The target was a DUF721 domain-containing protein from bacteria.

Target sequence: MFEPAKNFMFTATSKYKLDDVAMGALICERTRRLIAADYPNFSALWAPLKFKSGSLTIRAQGSSGAELFMQTQTLLLKIQALDLPEKVEHIKIVKV

Starting nanobody, numbered sequentially rather than by an antibody scheme: EVQLVESGGGLVQAGGSLRLSCVASGISIANNNLAWYRQPPGNERDWVATITRSSIDYADSVKGRFTVSRDNAKNTLYLQMNSLEPEDTATYYCWDANYRIWGQGTLVTVSS

The two are predicted to dock like this:
């Protein structure tokens, strides 16, 4: 039975991709819980989407984007206090 | 040297129960961010549950049926799976986010 060399390389690549996806999901979920606890009026409006290279992307619906912009530094400090396995360096806002 | 080893998988009829174990060696998992993932045959690895020092969260598809817990004395993460459905058929993996390490997986097959 022939097994291509790509099978081994794909497995190694998949591990790194899996780590990145799992880490992003963890950070986003911890942020979602923080938002629900500390900003309950915005928990349906601010949605953490992804984390990559220190940047956490949060989608804000409608005019709630202005409030997220005003709250960015405070929210960032709260996120950094969560004892996450990677540091969130900044928040990127995407308005919808 | 550092590894996570899952066990407890097997064949079970729908409605049944299984308890999966993830034993850590070479590291302590006591305060780490840990998760269970599963990979159905031919599909991507999907999140199942996460346990942190302060919280436990579940995917909607397993909430109320699955329970995650941690036994620090045995350095072991558990997944208790009840009311199993054929859609729960997958290879189950544990993941330690702090050390960025995956276990090798344990297969769960749920027959109708």
């Amino acid at each position: 039975m022939f097994e291509p060399a790509k099978n081994f390389m794909f497995t190694a690549t998949s591990k790194y991709k899996l780590d990145d996806v799992a880490m992003g999901a963890l950070i986003c979920e911890r942020t979602r819980r923080l938002i629900a606890a500390d900003y309950p009026n915005f928990s349906a409006l601010w949605a953490p989407l992804k984390f990559k290279s220190g940047s956490l992307t949060i989608r804000a619906q409608g005019s709630s984007g202005a409030e997220l912009f005003m709250q960015t530094q405070t929210l960032l400090l709260k996120i950094q206090a969560l004892d996450l396995p990677e540091k969130v360096e900044h928040i990127k806002i995407v308005k919808v | 040297e550092v590894q996570l080893v899952e066990s407890g998988g097997g064949l079970v009829q729908a409605g049944g129960s299984l308890r999966l174990s993830c034993v850590a060696s070479g590291i302590s998992i006591a305060n780490n961010n840990l998760a269970w993932y599963r990979q159905p045959p031919g599909n991507e690895r999907d999140w199942v549950a996460t346990i942190t020092r302060s919280s436990i969260d579940y995917a909607d598809s397993v909430k109320g049926r699955f329970t995650v817990s941690r036994d620090n004395a045995k350095n072991t993460l558990y997944l208790q799976m009840n009311s199993l459905e054929p859609e729960d058929t997958a290879t189950y993996y544990c993941w330690d986010a702090n050390y960025r390490i995956w276990g090798q997986g344990t297969l769960v097959t749920v027959s109708s």

Every structure and binding effect described here was predicted by computer, and none was measured.

## Step 1: A97S and N98R

The first step made two swaps in the nanobody's CDR3 loop, A97S and N98R. Ala97 rested against the target's Pro85, which Asn98 only grazed.

Predicted affinity fell sharply, and the variant had no reliable pose on the target. A polar serine may have suited the proline ring less well than alanine did, or the long arginine may have been hard to accommodate. The two effects could not be separated.

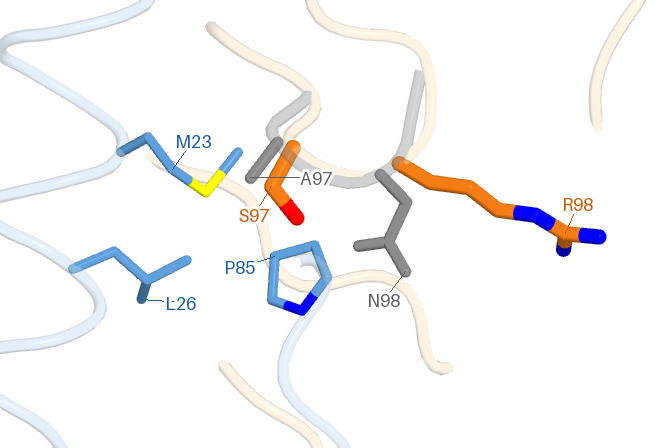
A97S and N98R laid onto the earlier pose near the target's Met23, Leu26 and Pro85, with old side chains in gray, new ones in orange and target residues in blue. These views use one predicted model apiece and draw its polar contacts as dashes; the text follows the consensus of the predictions, so the two can differ.

## Step 2: N33H and W95V

Back on the starting design, N33H changed a CDR1 residue that lay against the target's Leu26 and Pro85. In CDR3, W95V replaced a tryptophan that hydrogen-bonded to the target's Asp19 and covered Ala22 and Met23.

The pair was predicted to weaken binding severely, and no convincing complex emerged. Valine has neither tryptophan's broad surface nor its hydrogen-bond donor, a plausible cause, though the histidine may also have contributed.

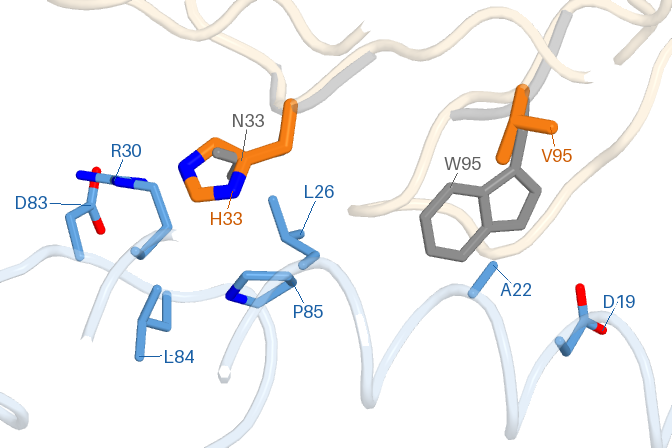
N33H and W95V overlaid on the earlier pose, with target residues including Asp19, Ala22, Leu26 and Pro85.

## Step 3: A30S and N32D

The swaps A30S and N32D altered two CDR1 residues that made no consistent contact with the target.

Together they were predicted to impair binding greatly, leaving the nanobody's placement uncertain. The contacts offered no explanation, although a change in the loop's shape or charge was possible.

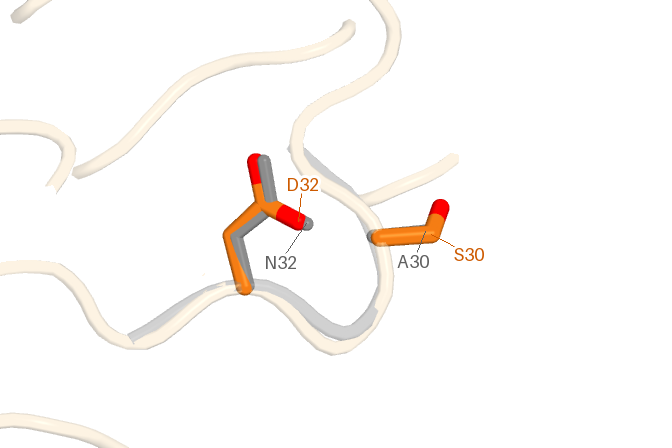
A30S and N32D laid onto the earlier pose, with no target residue close enough to draw.

## Step 4: R53F and D57E

In CDR2, R53F removed an arginine that formed a salt bridge with the target's Asp83. Alongside it, D57E lengthened an aspartate that paired with the target's Arg33 but also sat near the like-charged Glu29.

Predicted affinity dropped steeply, with no dependable pose. Glutamate kept its position's charge while phenylalanine did not, so suspicion fell on the lost Asp83 bridge, though this step could not isolate it.

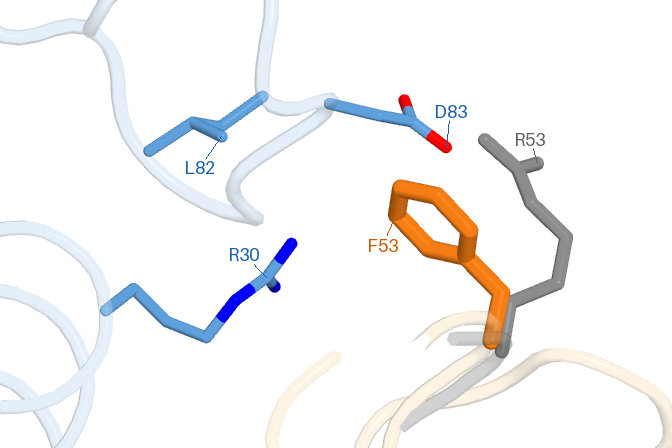
R53F overlaid on the earlier pose beside the target's Arg30, Leu82 and Asp83.

## Step 5: R53S

R53S came alone, putting a small polar side chain in place of the arginine that paired with the target's Asp83.

This single swap was predicted to weaken binding greatly, and the complex could not be modelled with confidence. Serine is short and neutral, so it probably could not stand in for arginine's reach and charge.

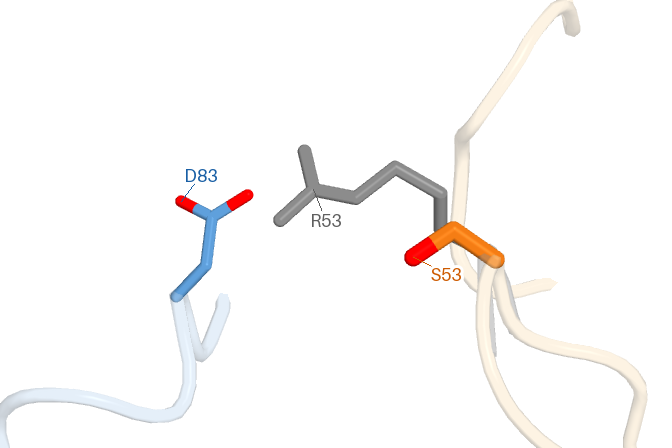
R53S laid onto the earlier pose next to the target's Asp83.

## Step 6: R53N

R53N offered the target's Asp83 an amide, which can donate hydrogen bonds, in place of the same arginine.

Again predicted affinity fell far below the starting design's, and no clear pose was found. Aromatic, hydroxyl and amide replacements had now fared alike, suggesting that this position needed a long, positively charged side chain.

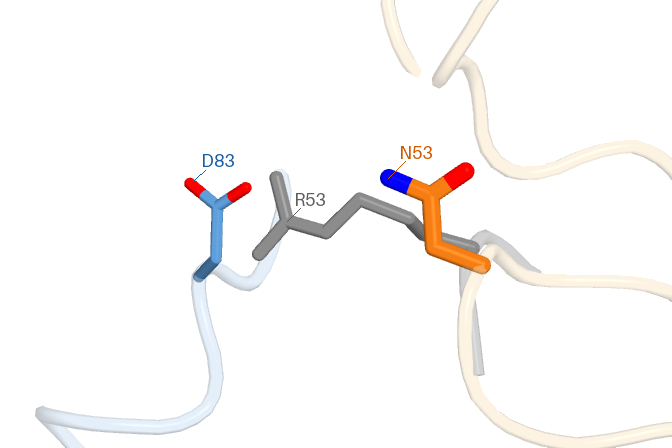
R53N overlaid on the earlier pose beside the target's Asp83.

## Step 7: I56Y

I56Y put an aromatic ring on a CDR2 position where isoleucine had no lasting contact with the target.

The swap was predicted to impair binding severely, and the model settled on no trustworthy arrangement. No lost contact accounted for this. Perhaps isoleucine helped support the loop carrying the nanobody's Arg53.

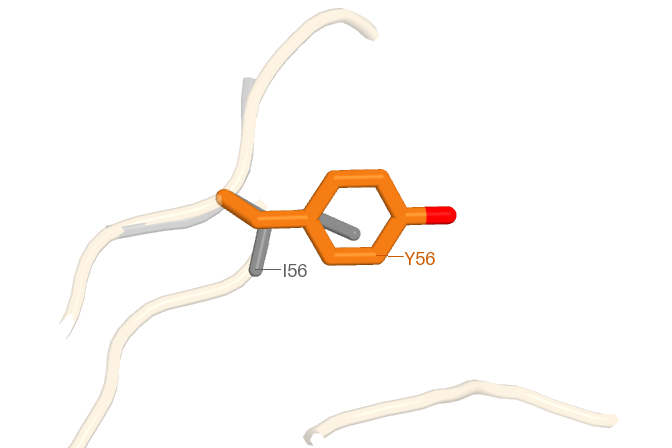
I56Y laid onto the earlier pose, with no target residue near enough to show.

## Step 8: W95Y

W95Y exchanged one aromatic residue for another in CDR3, where Trp95 donated a hydrogen bond to the target's Asp19 and lay over Ala22 and Met23.

Predicted affinity plunged, and the variant lacked a credible pose. Tyrosine can also donate a hydrogen bond, but from a different spot on a smaller ring, so it probably could not serve the aspartate and the nonpolar patch at once.

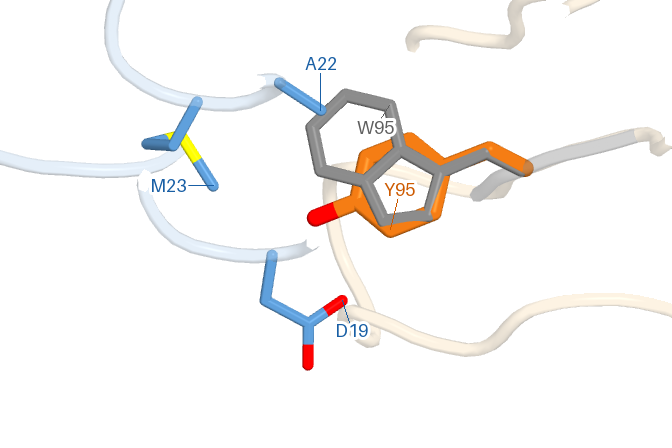
W95Y overlaid on the earlier pose among the target's Asp19, Ala22 and Met23.

## Step 9: T50D

T50D introduced a negative charge in CDR2, where Thr50 only brushed the target's Leu26.

The swap was predicted to improve binding, and this variant became the best design so far. Asp50 sat against Leu26 and formed a salt bridge with the target's Arg30. The nanobody's Ser55 gained a hydrogen bond to that arginine, and its Asp57 now leaned on it too. Elsewhere, its Tyr37 gained a hydrogen bond to the backbone of the target's Ala22, while its Asn33 lost contact with Leu26. The new charge likely helped by holding Arg30 where the rest of CDR2 could engage it.

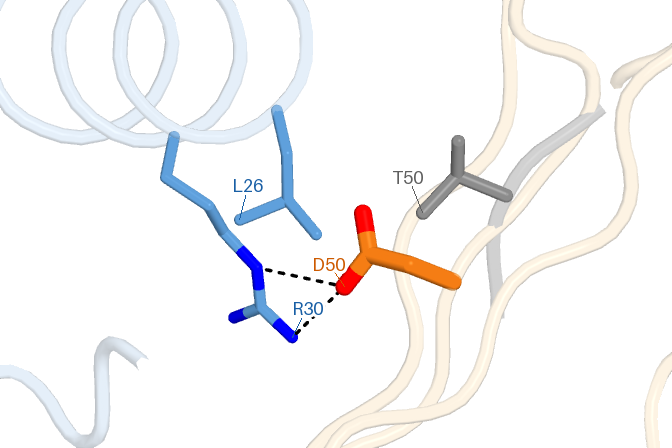
T50D with the target's Leu26 and Arg30.

## Step 10: Y58L

With Asp50 carried forward, Y58L replaced a CDR2 tyrosine that made only glancing contact with the target's Arg33.

Predicted affinity fell, and the swap was dropped. Leucine touched Arg33 just as lightly, so the contacts did not explain the decline.

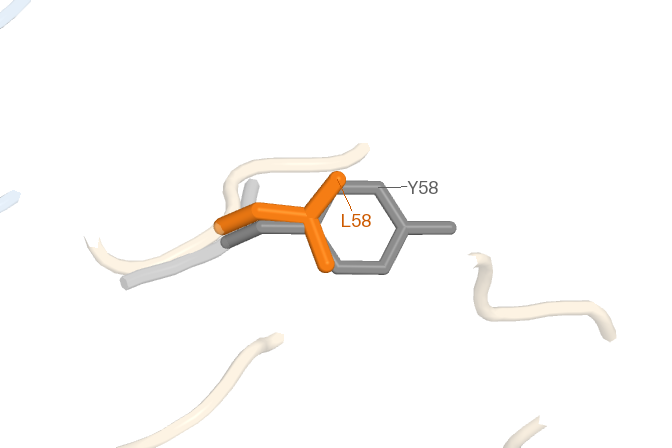
Y58L, with no target residue close enough to draw.

## Step 11: N33K

In the best design so far, the nanobody's Asn33 hydrogen-bonded to the backbone of the target's Asp83 and rested on Pro85. N33K gave this CDR1 position a long, positive side chain.

The change was predicted to weaken binding greatly, with no reliable pose. A lysine near an aspartate can look attractive, but the existing bond was to the backbone. As histidine had also fared badly, albeit in a pair, the site seemed to favor a compact amide.

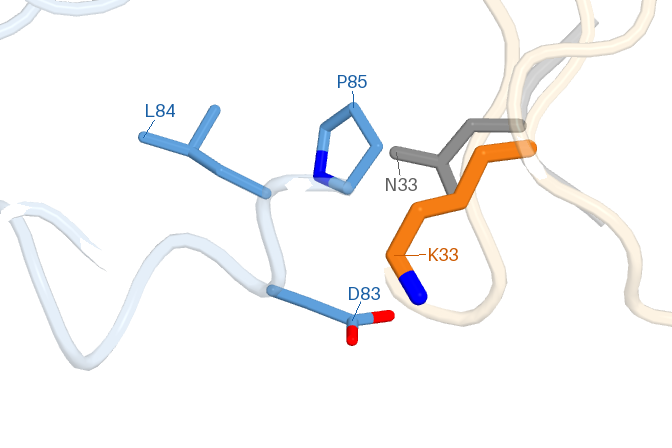
N33K beside the target's Asp83, Leu84 and Pro85.

## Step 12: W95Y with Asp50 in place

W95Y was tried again, now on the design carrying Asp50. Trp95 still hydrogen-bonded to the target's Asp19 and pressed against that residue, Ala22 and Met23.

Once more the swap was predicted to impair binding severely, and the pose was unresolved. The added salt bridge in CDR2 apparently could not make up for losing the tryptophan.

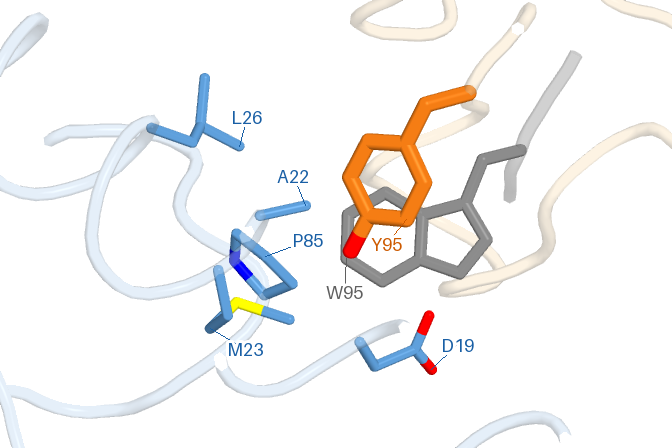
W95Y among the target's Asp19, Ala22, Met23, Leu26 and Pro85.

## Step 13: S54K and A59L

Two CDR2 swaps came together, S54K and A59L. Ser54 just skimmed the target's Asp83, and Ala59 had no regular partner on the target.

Predicted affinity rose, and both swaps joined Asp50 in the best design so far. Lys54 lay along Asp83 and hydrogen-bonded to the backbone of the target's Ala81, while Leu59 lightly touched the target's Arg33. Lysine may have suited the end of this helix, where backbone carbonyls tend to be exposed, but neither swap was tested alone, so the credit belonged to the pair.

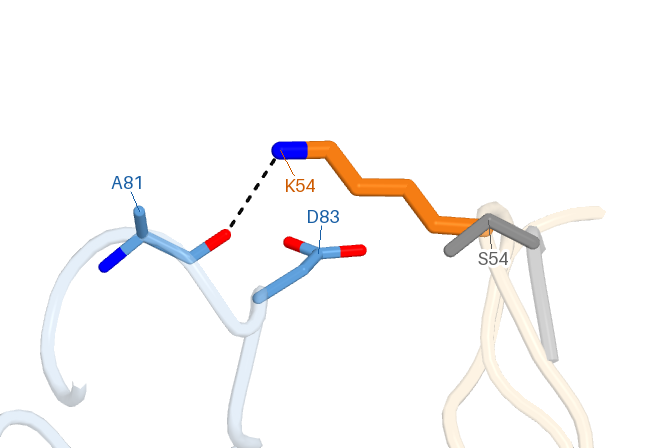
S54K with the target's Ala81 and Asp83.

## Step 14: Y58T

Y58T put a small polar residue at a CDR2 position where Tyr58 now made a hydrogen bond, through its backbone, to the target's Arg33.

Predicted affinity stayed about level, and Tyr58 was retained. Threonine kept only a faint contact with Arg33. The ring thus seemed dispensable in this design, though the contacts did not reveal why threonine was tolerated when leucine earlier was not.

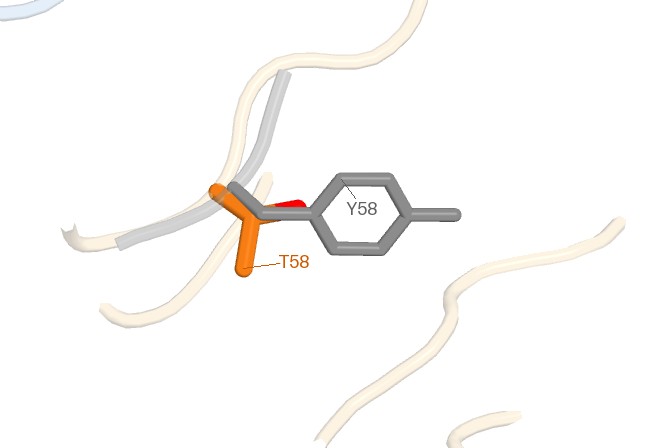
Y58T, with no target residue near enough to show.

## Step 15: D57S

D57S removed a negative charge from CDR2. By now Asp57 lay against the target's Arg30 and Arg33, forming a salt bridge with Arg30.

The swap was predicted to strengthen binding and was carried into the best design so far. Ser57 still rested on Arg30, without the salt bridge or the Arg33 contact. Since the nanobody's Asp50 already paired with Arg30, a second acid may have added little while repelling Asp50 or the target's Glu29.

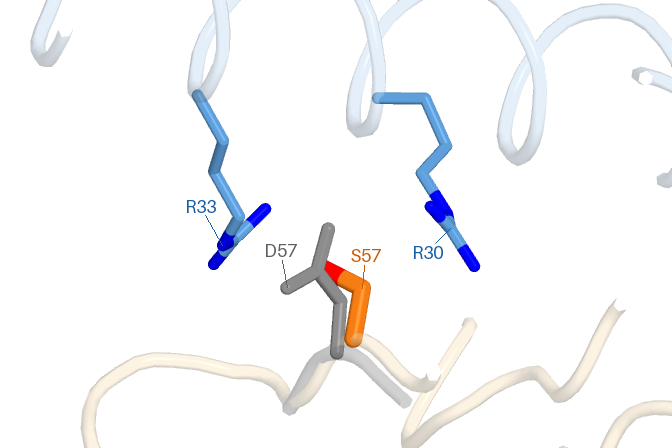
D57S beside the target's Arg30 and Arg33.

## Step 16: W95H

W95H offered a smaller nitrogen-containing ring in place of Trp95, which still bonded to the target's Asp19 and covered Ala22 and Met23.

Predicted affinity fell heavily, and no convincing pose remained. Histidine can donate a ring hydrogen bond but offers much less nonpolar surface. Like the valine and tyrosine variants, it suggested that tryptophan's size and donor geometry were needed together.

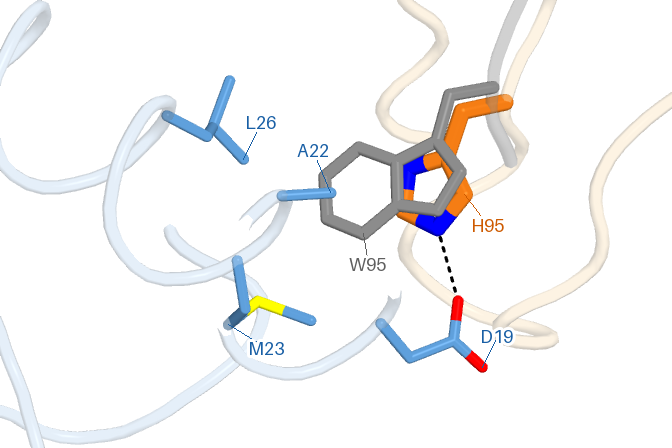
W95H among the target's Asp19, Ala22, Met23 and Leu26.

## Step 17: T52Y

T52Y enlarged a CDR2 threonine that sat in light contact with the target's Arg30, Leu82 and Asp83.

The swap was predicted to impair binding greatly. Tyr52 did lie against Asp83 and hydrogen-bond to it, but the nanobody's Asn33 lost its bond to the Asp83 backbone, and its framework Trp47 lost contact with the target's Leu26 and Arg33. The bulky ring probably shifted the partners, costing more than it gained.

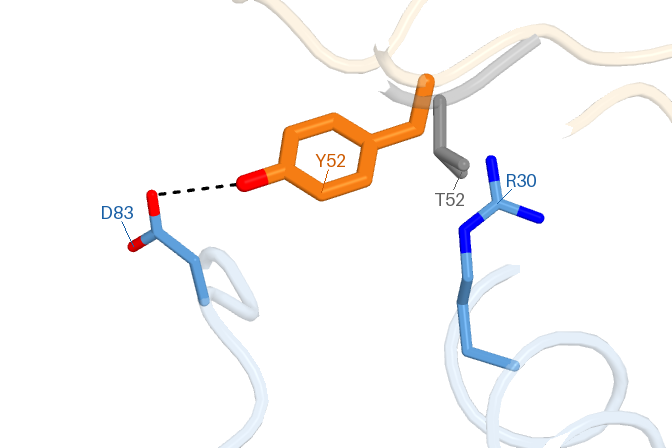
T52Y near the target's Arg30 and Asp83, with the old binder laid onto the new pose.

## What the predictions favor

The best design overall came from step 15 and carried T50D, S54K, D57S and A59L. Its predicted affinity was far higher than the starting design's, and its interface was modelled with moderate confidence.

Final sequence: EVQLVESGGGLVQAGGSLRLSCVASGISIANNNLAWYRQPPGNERDWVADITRKSISYLDSVKGRFTVSRDNAKNTLYLQMNSLEPEDTATYYCWDANYRIWGQGTLVTVSS

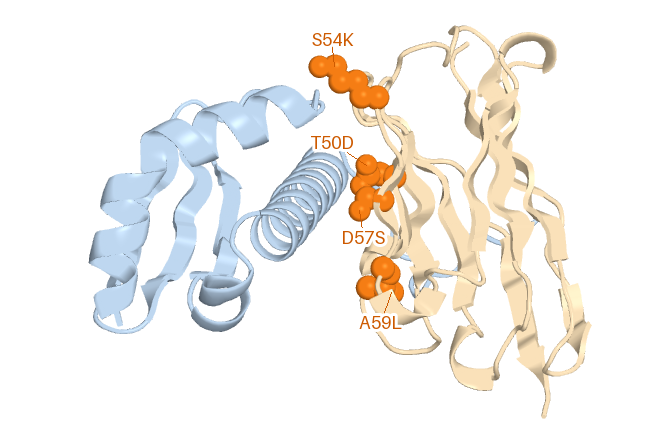
The whole final complex, with the target in pale blue, the nanobody in pale orange and the side chains that differ from the start as orange spheres.

Against the target's Asp19, Ala22 and Met23, the predictions favored tryptophan at nanobody position 95. Around it, the nanobody's Tyr37, Arg45, Trp47 and Trp102 covered the helical surface from Leu18 to Arg33, its Arg100 paired with Asp20 and Glu86, and its Asp60 paired with Arg32 and Arg33. Those supporting positions were never varied.

At the target's Arg30, the favored arrangement was an acid at nanobody position 50, with small neutral serines at 55 and 57. Around the target's Asp83 and Pro85, it was arginine at 53, a compact asparagine at 33 and possibly alanine at 97. Lysine at 54 was favored together with leucine at 59.

The predictions argued against shrinking the nanobody's Trp95, neutralizing its Arg53, adding bulk at 33 or 52, or keeping a second acid at 57. They also urged caution at positions with little or no target contact, including 56, 58 and the pair 30 and 32, where swaps could still lower predicted affinity.